Client: The target is a peptidase inhibitor family I36 protein from Streptosporangiaceae: MAANKRGWRYTTFFTALAVAAATVVGAPRPALAGHDGYCDVAAEDGNLCLYRDSDYTGGMLDFTRTDHNYTSSADVFWIDFSESGININDQVSSIVNAETRCVWYLYRDIEFGGGGFWLPIGTNISNLALVSGNYNDAISSHYKWTGTKECTNGSTGQ

The starting design is a 74-residue minibinder: QNYMVPSKDELKELKKEVKDPEAKKLIEEMLKLEDKLDELKNAEDKSEEKIDEVMDQIFEKHAKLRAILDKLAQ

Modelled complex:
């Protein structure tokens, strides 16, 4: 078992640092895998990693593409690489954005409603209560914007 | 604040306050796209692909609007 499973030994430069105290990572994950309990900060198509608690704790769900509606039964936090059964809708408190090419838009309501905020490349948020408008425990959908040629939607293999 | 994405209601309020003609036009276009988005969300045969296409257009205009508003705030 062991495991400390994966995969929190990061040093990032360019100001975004979530030092993860996860120990040893087992086998590498596929670069495109979302919903596998691993926040892949080294992949070129990067993950958006949504954490239940502030400071990148409490369970996490990782994404590689747009999610229209967090109330889906598949959208549950993972803890120790297992699904927790806790739905992420209105429960997200911190975010790691490992995307190096794309911008994410995160919204209060499902299907991109209610206003939101955009998340620049390489930007982490340790406490969503600090975002103007207070989005702690309030986001319900997100969109991966492909506004540059370097950024491709996951539907094209990225 | 700096990273905010306005709701449809916030766009309507922003339109009243903004004097720059290009920004005002972008807001008007975004409001029309928000109306189309509402239609797609309420359609009996909801299409995520069509919703995403409208969202791409909204984001493109939002990026342009934000660039104008940031410059005006200097």
């Amino acid at each position: 078992m062991a495991a400390n499973k994966r995969g929190w030994r990061y040093t990032t430069f360019f100001t975004a640092l979530a030092v993860a105290a996860a120990t040893v990572v087992g086998a590498p994950r596929p670069a495109l895998a979302g919903h596998d309990g691993y926040c892949d900060v080294a992949a070129e198509d990067g993950n958006l990693c949504l954490y239940r608690d502030s400071d990148y704790t409490g369970g996490m769900l990782d994404f590689t593409r747009t999610d229209h509606n967090y109330t889906s039964s598949a959208d549950v936090f993972w803890i120790d690489f297992s699904e927790s059964g806790i739905n992420i809708n209105d429960q997200v408190s911190s975010i790691v954005n490992a995307e190096t090419r794309c911008v994410w838009y995160l919204y209060r309501d499902i299907e991109f409603g209610g206003g939101g905020f955009w998340l620049p490349i390489g930007t982490n948020i340790s406490n969503l209560a600090l975002v103007s408008g207070n989005y702690n425990d309030a986001i319900s959908s997100h969109y991966k914007w492909t506004g540059t040629k370097e950024c491709t939607n996951g539907s094209t293999g990225q | 604040q700096n990273y905010m994405v306005p709701s449809k209601d916030e766009l309507k309020e922003l339109k009243k306050e903004v004097k720059d003609p290009e920004a005002k036009k972008l807001i008007e276009e975004m409001l029309k796209l928000e109306d189309k988005l509402d239609e797609l969300k309420n359609a009996e045969d909801k299409s995520e692909e069509k919703i995403d296409e409208v969202m791409d257009q909204i984001f493109e205009k939002h990026a342009k609007l934000r660039a104008i508003l940031d410059k005006l705030a200097q």

Where do they meet?

Consultant: The binder's N-terminal loop runs along target strand residues G116 to W118. Its third helix covers the target's aromatic Y105, Y107, F112, Y143 and W145, while its second helix and the following loop reach target E111. All structures and binding outcomes here are computed, not measured.

Client: True or false: the binder substitution Y3->N would cost some binding.

Consultant: False; predicted binding improves. This loop position keeps its backbone hydrogen bond and packing with target W118. Asparagine gives up target P120 but adds a hydrogen bond to the W118 backbone, which may secure the loop against the strand. This candidate becomes the template, the best design so far and the basis for further substitutions.

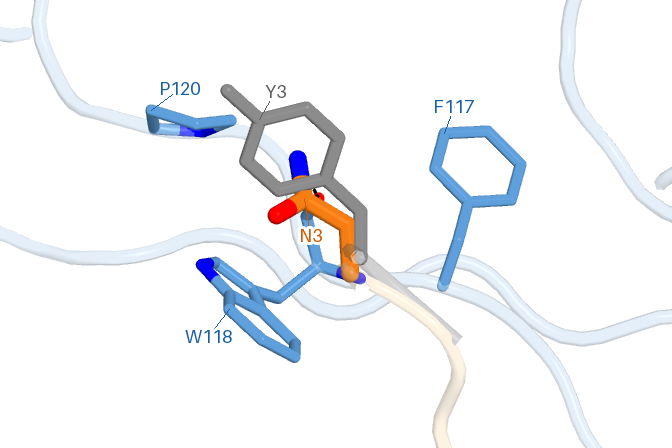
Y3->N, with the old side chain in gray, the new in orange, and target F117, W118 and P120 in blue. These views use one predicted model apiece and draw its polar contacts as dashes; the text goes by what most predictions agree on, which may be fewer bonds.

Client: Would N2->R/E48->H strengthen the binder's grip?

Consultant: No, the modelled grip weakens. Loop position 2 still only grazes target W118, and position 48 in helix 3 still rests on target H68. Binder I51 loses contact with H68, but neither substitution can be singled out.

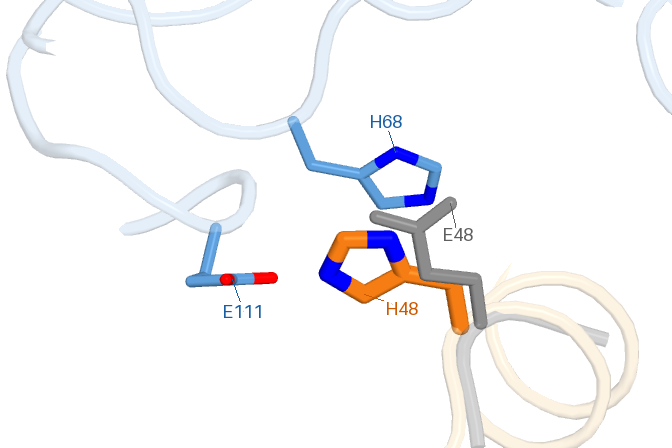
E48->H beside target H68 and E111.

Client: Will D52->I/D56->W let the binder engage more strongly?

Consultant: No, far less strongly in the prediction, with no reliable placement. In the template, these helix 3 aspartates hydrogen-bond to target H68 and Y143, respectively. Replacing both with bulky hydrophobic groups may disrupt polar contacts or crowd the surface.

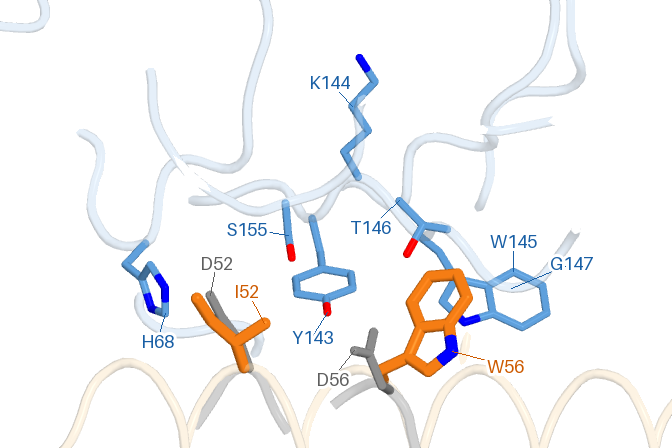
D52->I/D56->W laid onto the template's pose, near target H68, Y143 and W145.

Client: True or false: V5->W would cost some binding.

Consultant: True, and the predicted loss is large. Binder V5 nestles against target Y105, Y107, G116 and F117, pairing its backbone with G116. The candidate has no dependable pose, suggesting that tryptophan is too big here.

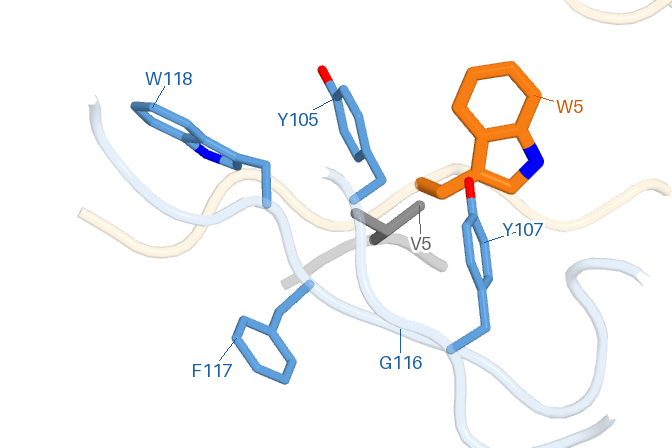
V5->W among target Y105, Y107, G116 and F117.

Client: Would V5->S/H62->Q tighten the grip?

Consultant: No, it is predicted to loosen. Serine keeps the backbone bond and hydrogen-bonds to target Y107, but stops packing against G116 and F117. In helix 3, position 62 leaves target W118, and binder M55 leaves Y107. Lost packing from either substitution may outweigh the added bond.

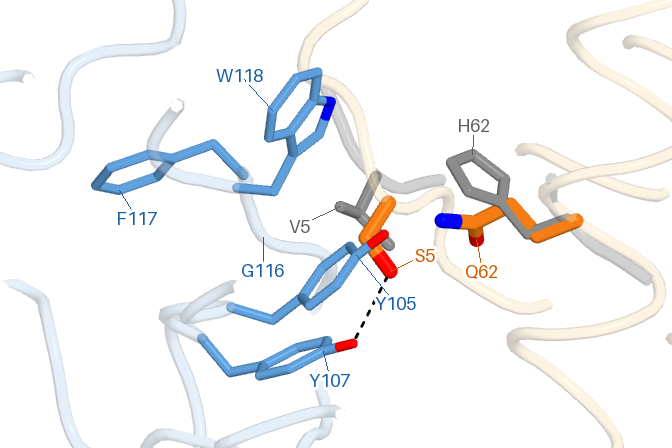
V5->S/H62->Q with target Y105, Y107, G116 and W118.

Client: Will M55->G make the binder engage more strongly?

Consultant: No, weaker binding is expected. Binder M55 reaches from helix 3 to target Y107, F112 and Y143, whereas glycine merely brushes Y143. Binder F59 also loses target Y107 and Y143. Removing the side chain probably leaves a hollow, and glycine may destabilize the helix.

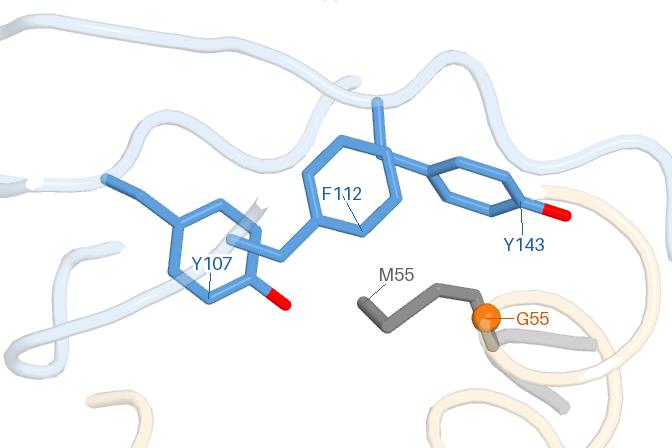
M55->G facing target Y107, F112 and Y143.

Client: True or false: Q1->M/E48->K would sacrifice some binding.

Consultant: False; predicted binding is about the same, so the template stays. Position 1 makes no lasting contact either way, and lysine lies against target H68 as glutamate does. Binder I51 loses H68 again, so that contact seems dispensable.

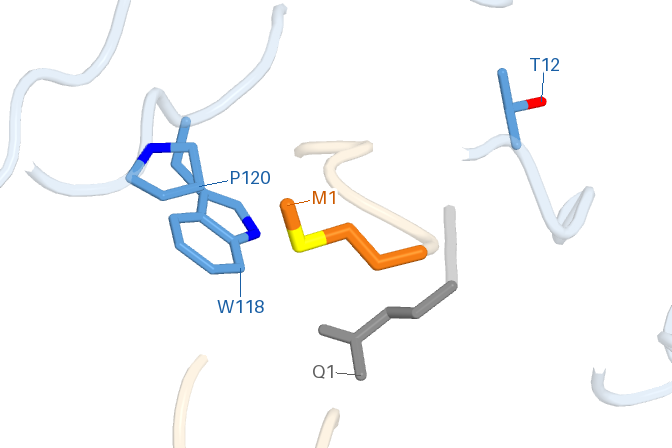
Q1->M near target T12, W118 and P120, with the old binder laid onto the new pose.

Client: Would D52->L/E60->Y strengthen the hold on the target?

Consultant: No, the computed hold weakens. Leucine packs against target F112 and Y143, but the position's hydrogen bonds to H68 and Y143 disappear, and binder E48 and I51 also leave H68. Position 60 only skims target W145 before and after. The new packing may not repay those losses, though neither substitution is isolated.

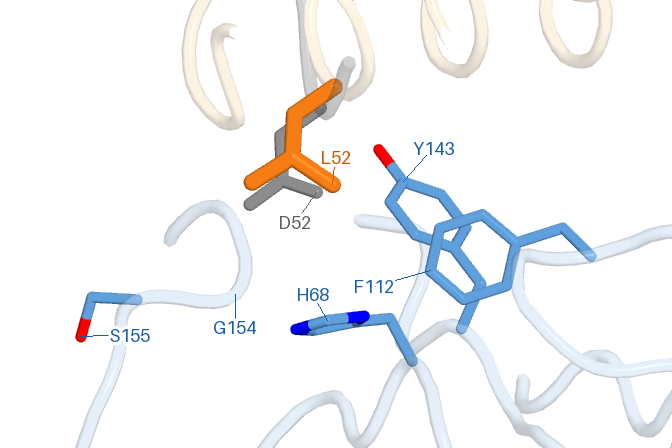
D52->L beside target H68, F112 and Y143.

Client: Will K41->T give stronger engagement?

Consultant: No, predicted engagement is far weaker, without a trustworthy pose. From helix 2, binder K41 lies along target E111 and hydrogen-bonds to its backbone. Threonine is probably too short to reach that loop.

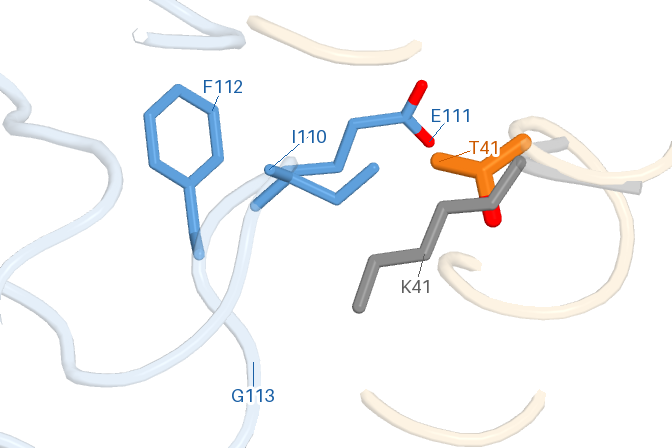
K41->T laid onto the template's pose, near target E111 and F112.

Client: True or false: S7->L/E60->F would cost some binding.

Consultant: True; modelled binding drops sharply, and the placement is uncertain. In the template, binder loop residue S7 sits against target G114, while binder E60 hardly reaches target W145. Leucine may crowd the close approach to glycine, but phenylalanine could contribute too.

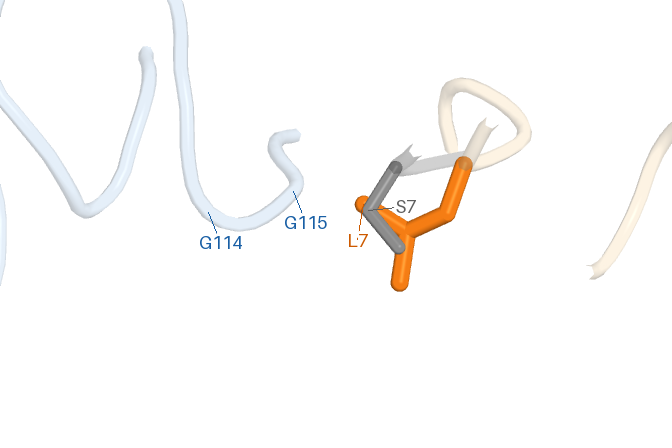
S7->L beside target G114 and G115.

Client: Would E60->V/A63->Q strengthen the grip?

Consultant: Yes, predicted binding strengthens, and this becomes the template. In helix 3, Q63 hydrogen-bonds to target Y105 and packs against W145, which alanine only grazes. V60 remains marginal. The pose shifts: binder D52 and D56 gain hydrogen bonds to target Y143 and W145, respectively, while some packing on target H68 and F112 goes. Glutamine's reach is a plausible cause, but the gain belongs to the pair.

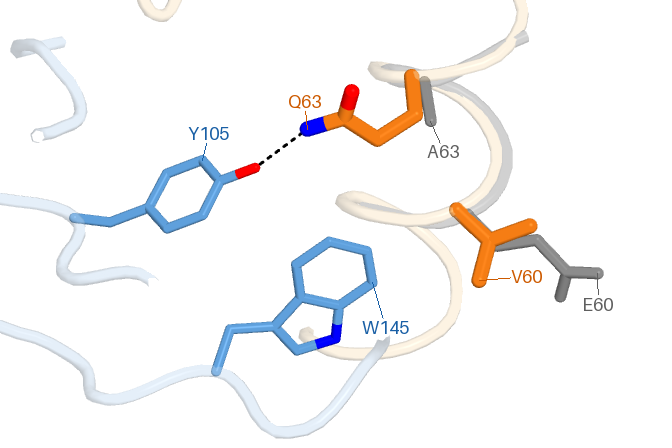
E60->V/A63->Q near target Y105 and W145, with the old binder laid onto the new pose.

Client: Will E48->P/F59->W let it engage more strongly?

Consultant: No, less strongly, as modelled. Tryptophan keeps target Y105 and W145 and adds a hydrogen bond to Y105, but loses Y143. Binder I51 regains target H68 and F112, while P48 scarcely meets H68. The larger ring may fit less well, or proline may disturb helix 3.

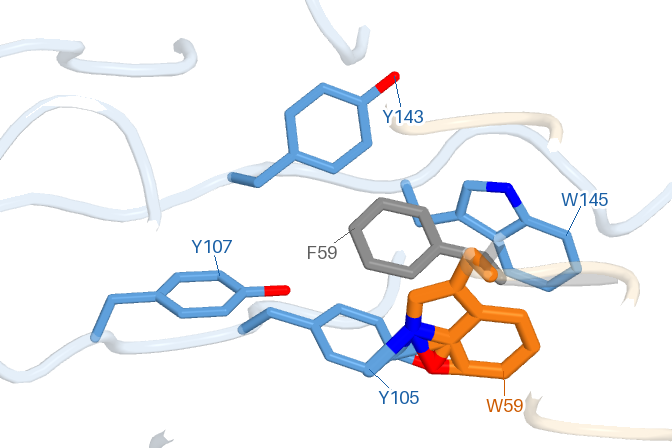
F59->W among target Y105, Y107, Y143 and W145.

Client: True or false: M55->W would give up some binding.

Consultant: True, with a large predicted loss and no convincing pose. Flexible methionine fits among target Y107, F112 and Y143, where a rigid indole probably cannot. Together with the glycine candidate, this suggests a space that needs filling but has a size limit.

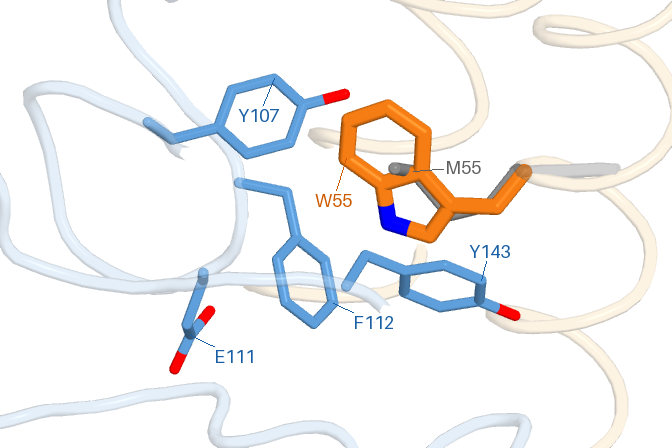
M55->W laid onto the template's pose, facing target Y107, F112 and Y143.

Client: Would E48->M/D52->Y firm up the grip?

Consultant: Yes, the computed grip is stronger, and both enter the template. M48 contacts target H68, where glutamate has no steady partner. Y52 spreads over target T66, F112 and Y143, with a backbone hydrogen bond to Y143. Binder I51 regains F112, and binder D56 switches its hydrogen bond from target W145 to Y143. Broader packing on this aromatic patch may explain the pair's gain.

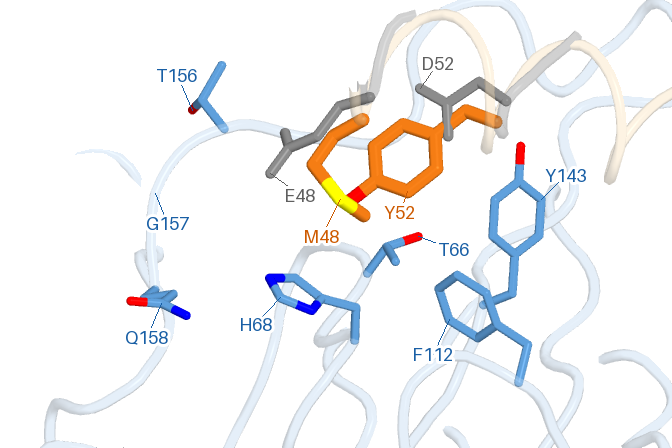
E48->M/D52->Y with target T66, H68, F112 and Y143.

Client: Will L37->K let the binder engage more strongly?

Consultant: Yes, more strongly in the prediction, making this the template. Leucine in helix 2 has no steady target contact, whereas lysine hydrogen-bonds to the backbone of target F112, plausibly adding an anchor on that loop. As the pose shifts, binder Y52 gains target E150, binder D56 gains target W145 and T148, and binder H62 loses a hydrogen bond to target Y105.

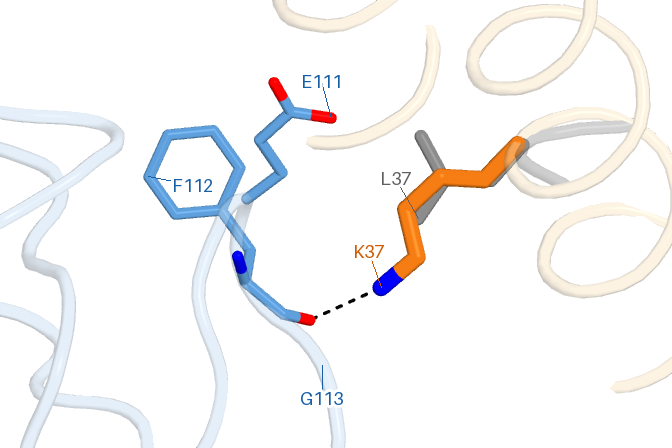
L37->K near target E111, F112 and G113, with the old binder laid onto the new pose.

Client: True or false: L14->Q would cost some binding.

Consultant: False; predicted binding is roughly retained, and the template is unchanged. Leucine in helix 1 rests against target W8, while glutamine finds no steady partner, so that contact appears to contribute little.

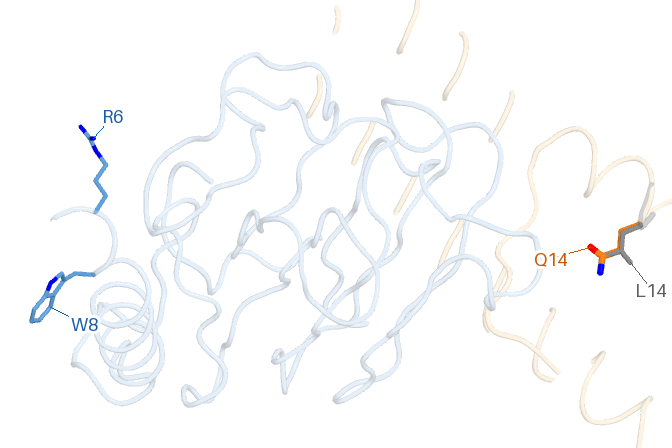
L14->Q beside target R6 and W8.

Client: Would K46->G/Q63->Y strengthen the grip?

Consultant: No, the predicted grip is far weaker. Glycine removes the binder loop's salt bridge to target E111, and tyrosine loses glutamine's packing on target W145. Neither makes a steady replacement contact, and either loss could matter.

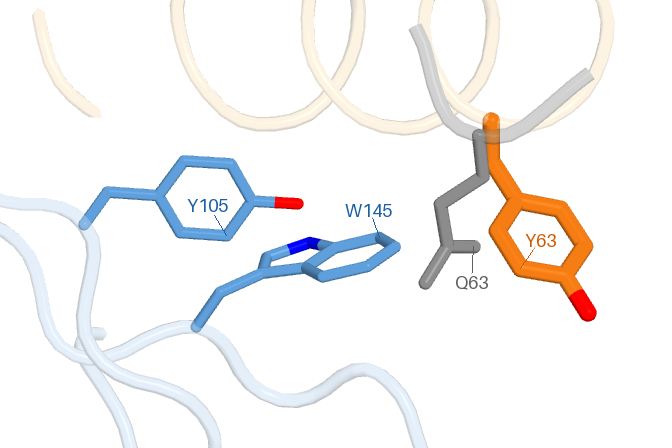
Q63->Y beside target Y105 and W145.

Client: Which candidate ranks highest overall?

Consultant: The one carrying Y3->N/L37->K/E48->M/D52->Y/E60->V/A63->Q, predicted to bind far better than the start, with a confidently modelled interface. Its sequence is: QNNMVPSKDELKELKKEVKDPEAKKLIEEMLKLEDKKDELKNAEDKSMEKIYEVMDQIFVKHQKLRAILDKLAQ

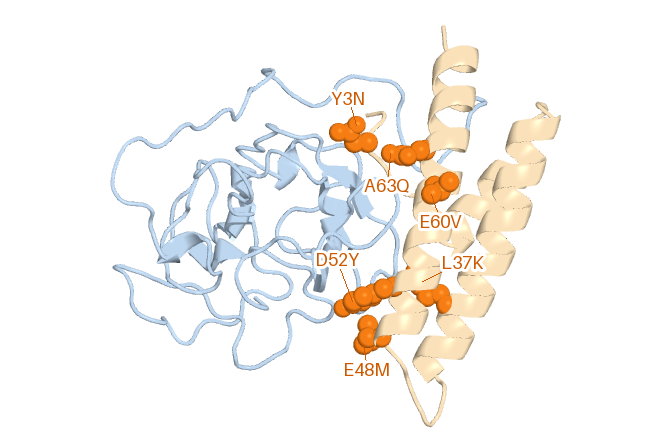
The final complex, with the target pale blue, the binder pale orange, and side chains that differ from the start as orange spheres.

Client: What does this target want from a binder?

Consultant: The predictions favor a binder loop that pairs with the backbone of target G116 and W118, using asparagine at 3 and compact, hydrophobic valine at 5. They favor long lysines at binder 37, 41 and 46 for the backbone and charge of the target's E111 and F112 loop.

On helix 3, they favor flexible M55 and aromatic F59 against the target's rings, with D56 supplying hydrogen bonds. Binder M48 with Y52, and V60 with Q63, extend that surface, though each is supported only as a pair.

They disfavor tryptophan at 5 or 55, glycine at 55 and threonine at 41. Paired substitutions also advise caution about adding bulk at 7, 56, 59 or 63, or removing the charge at 46.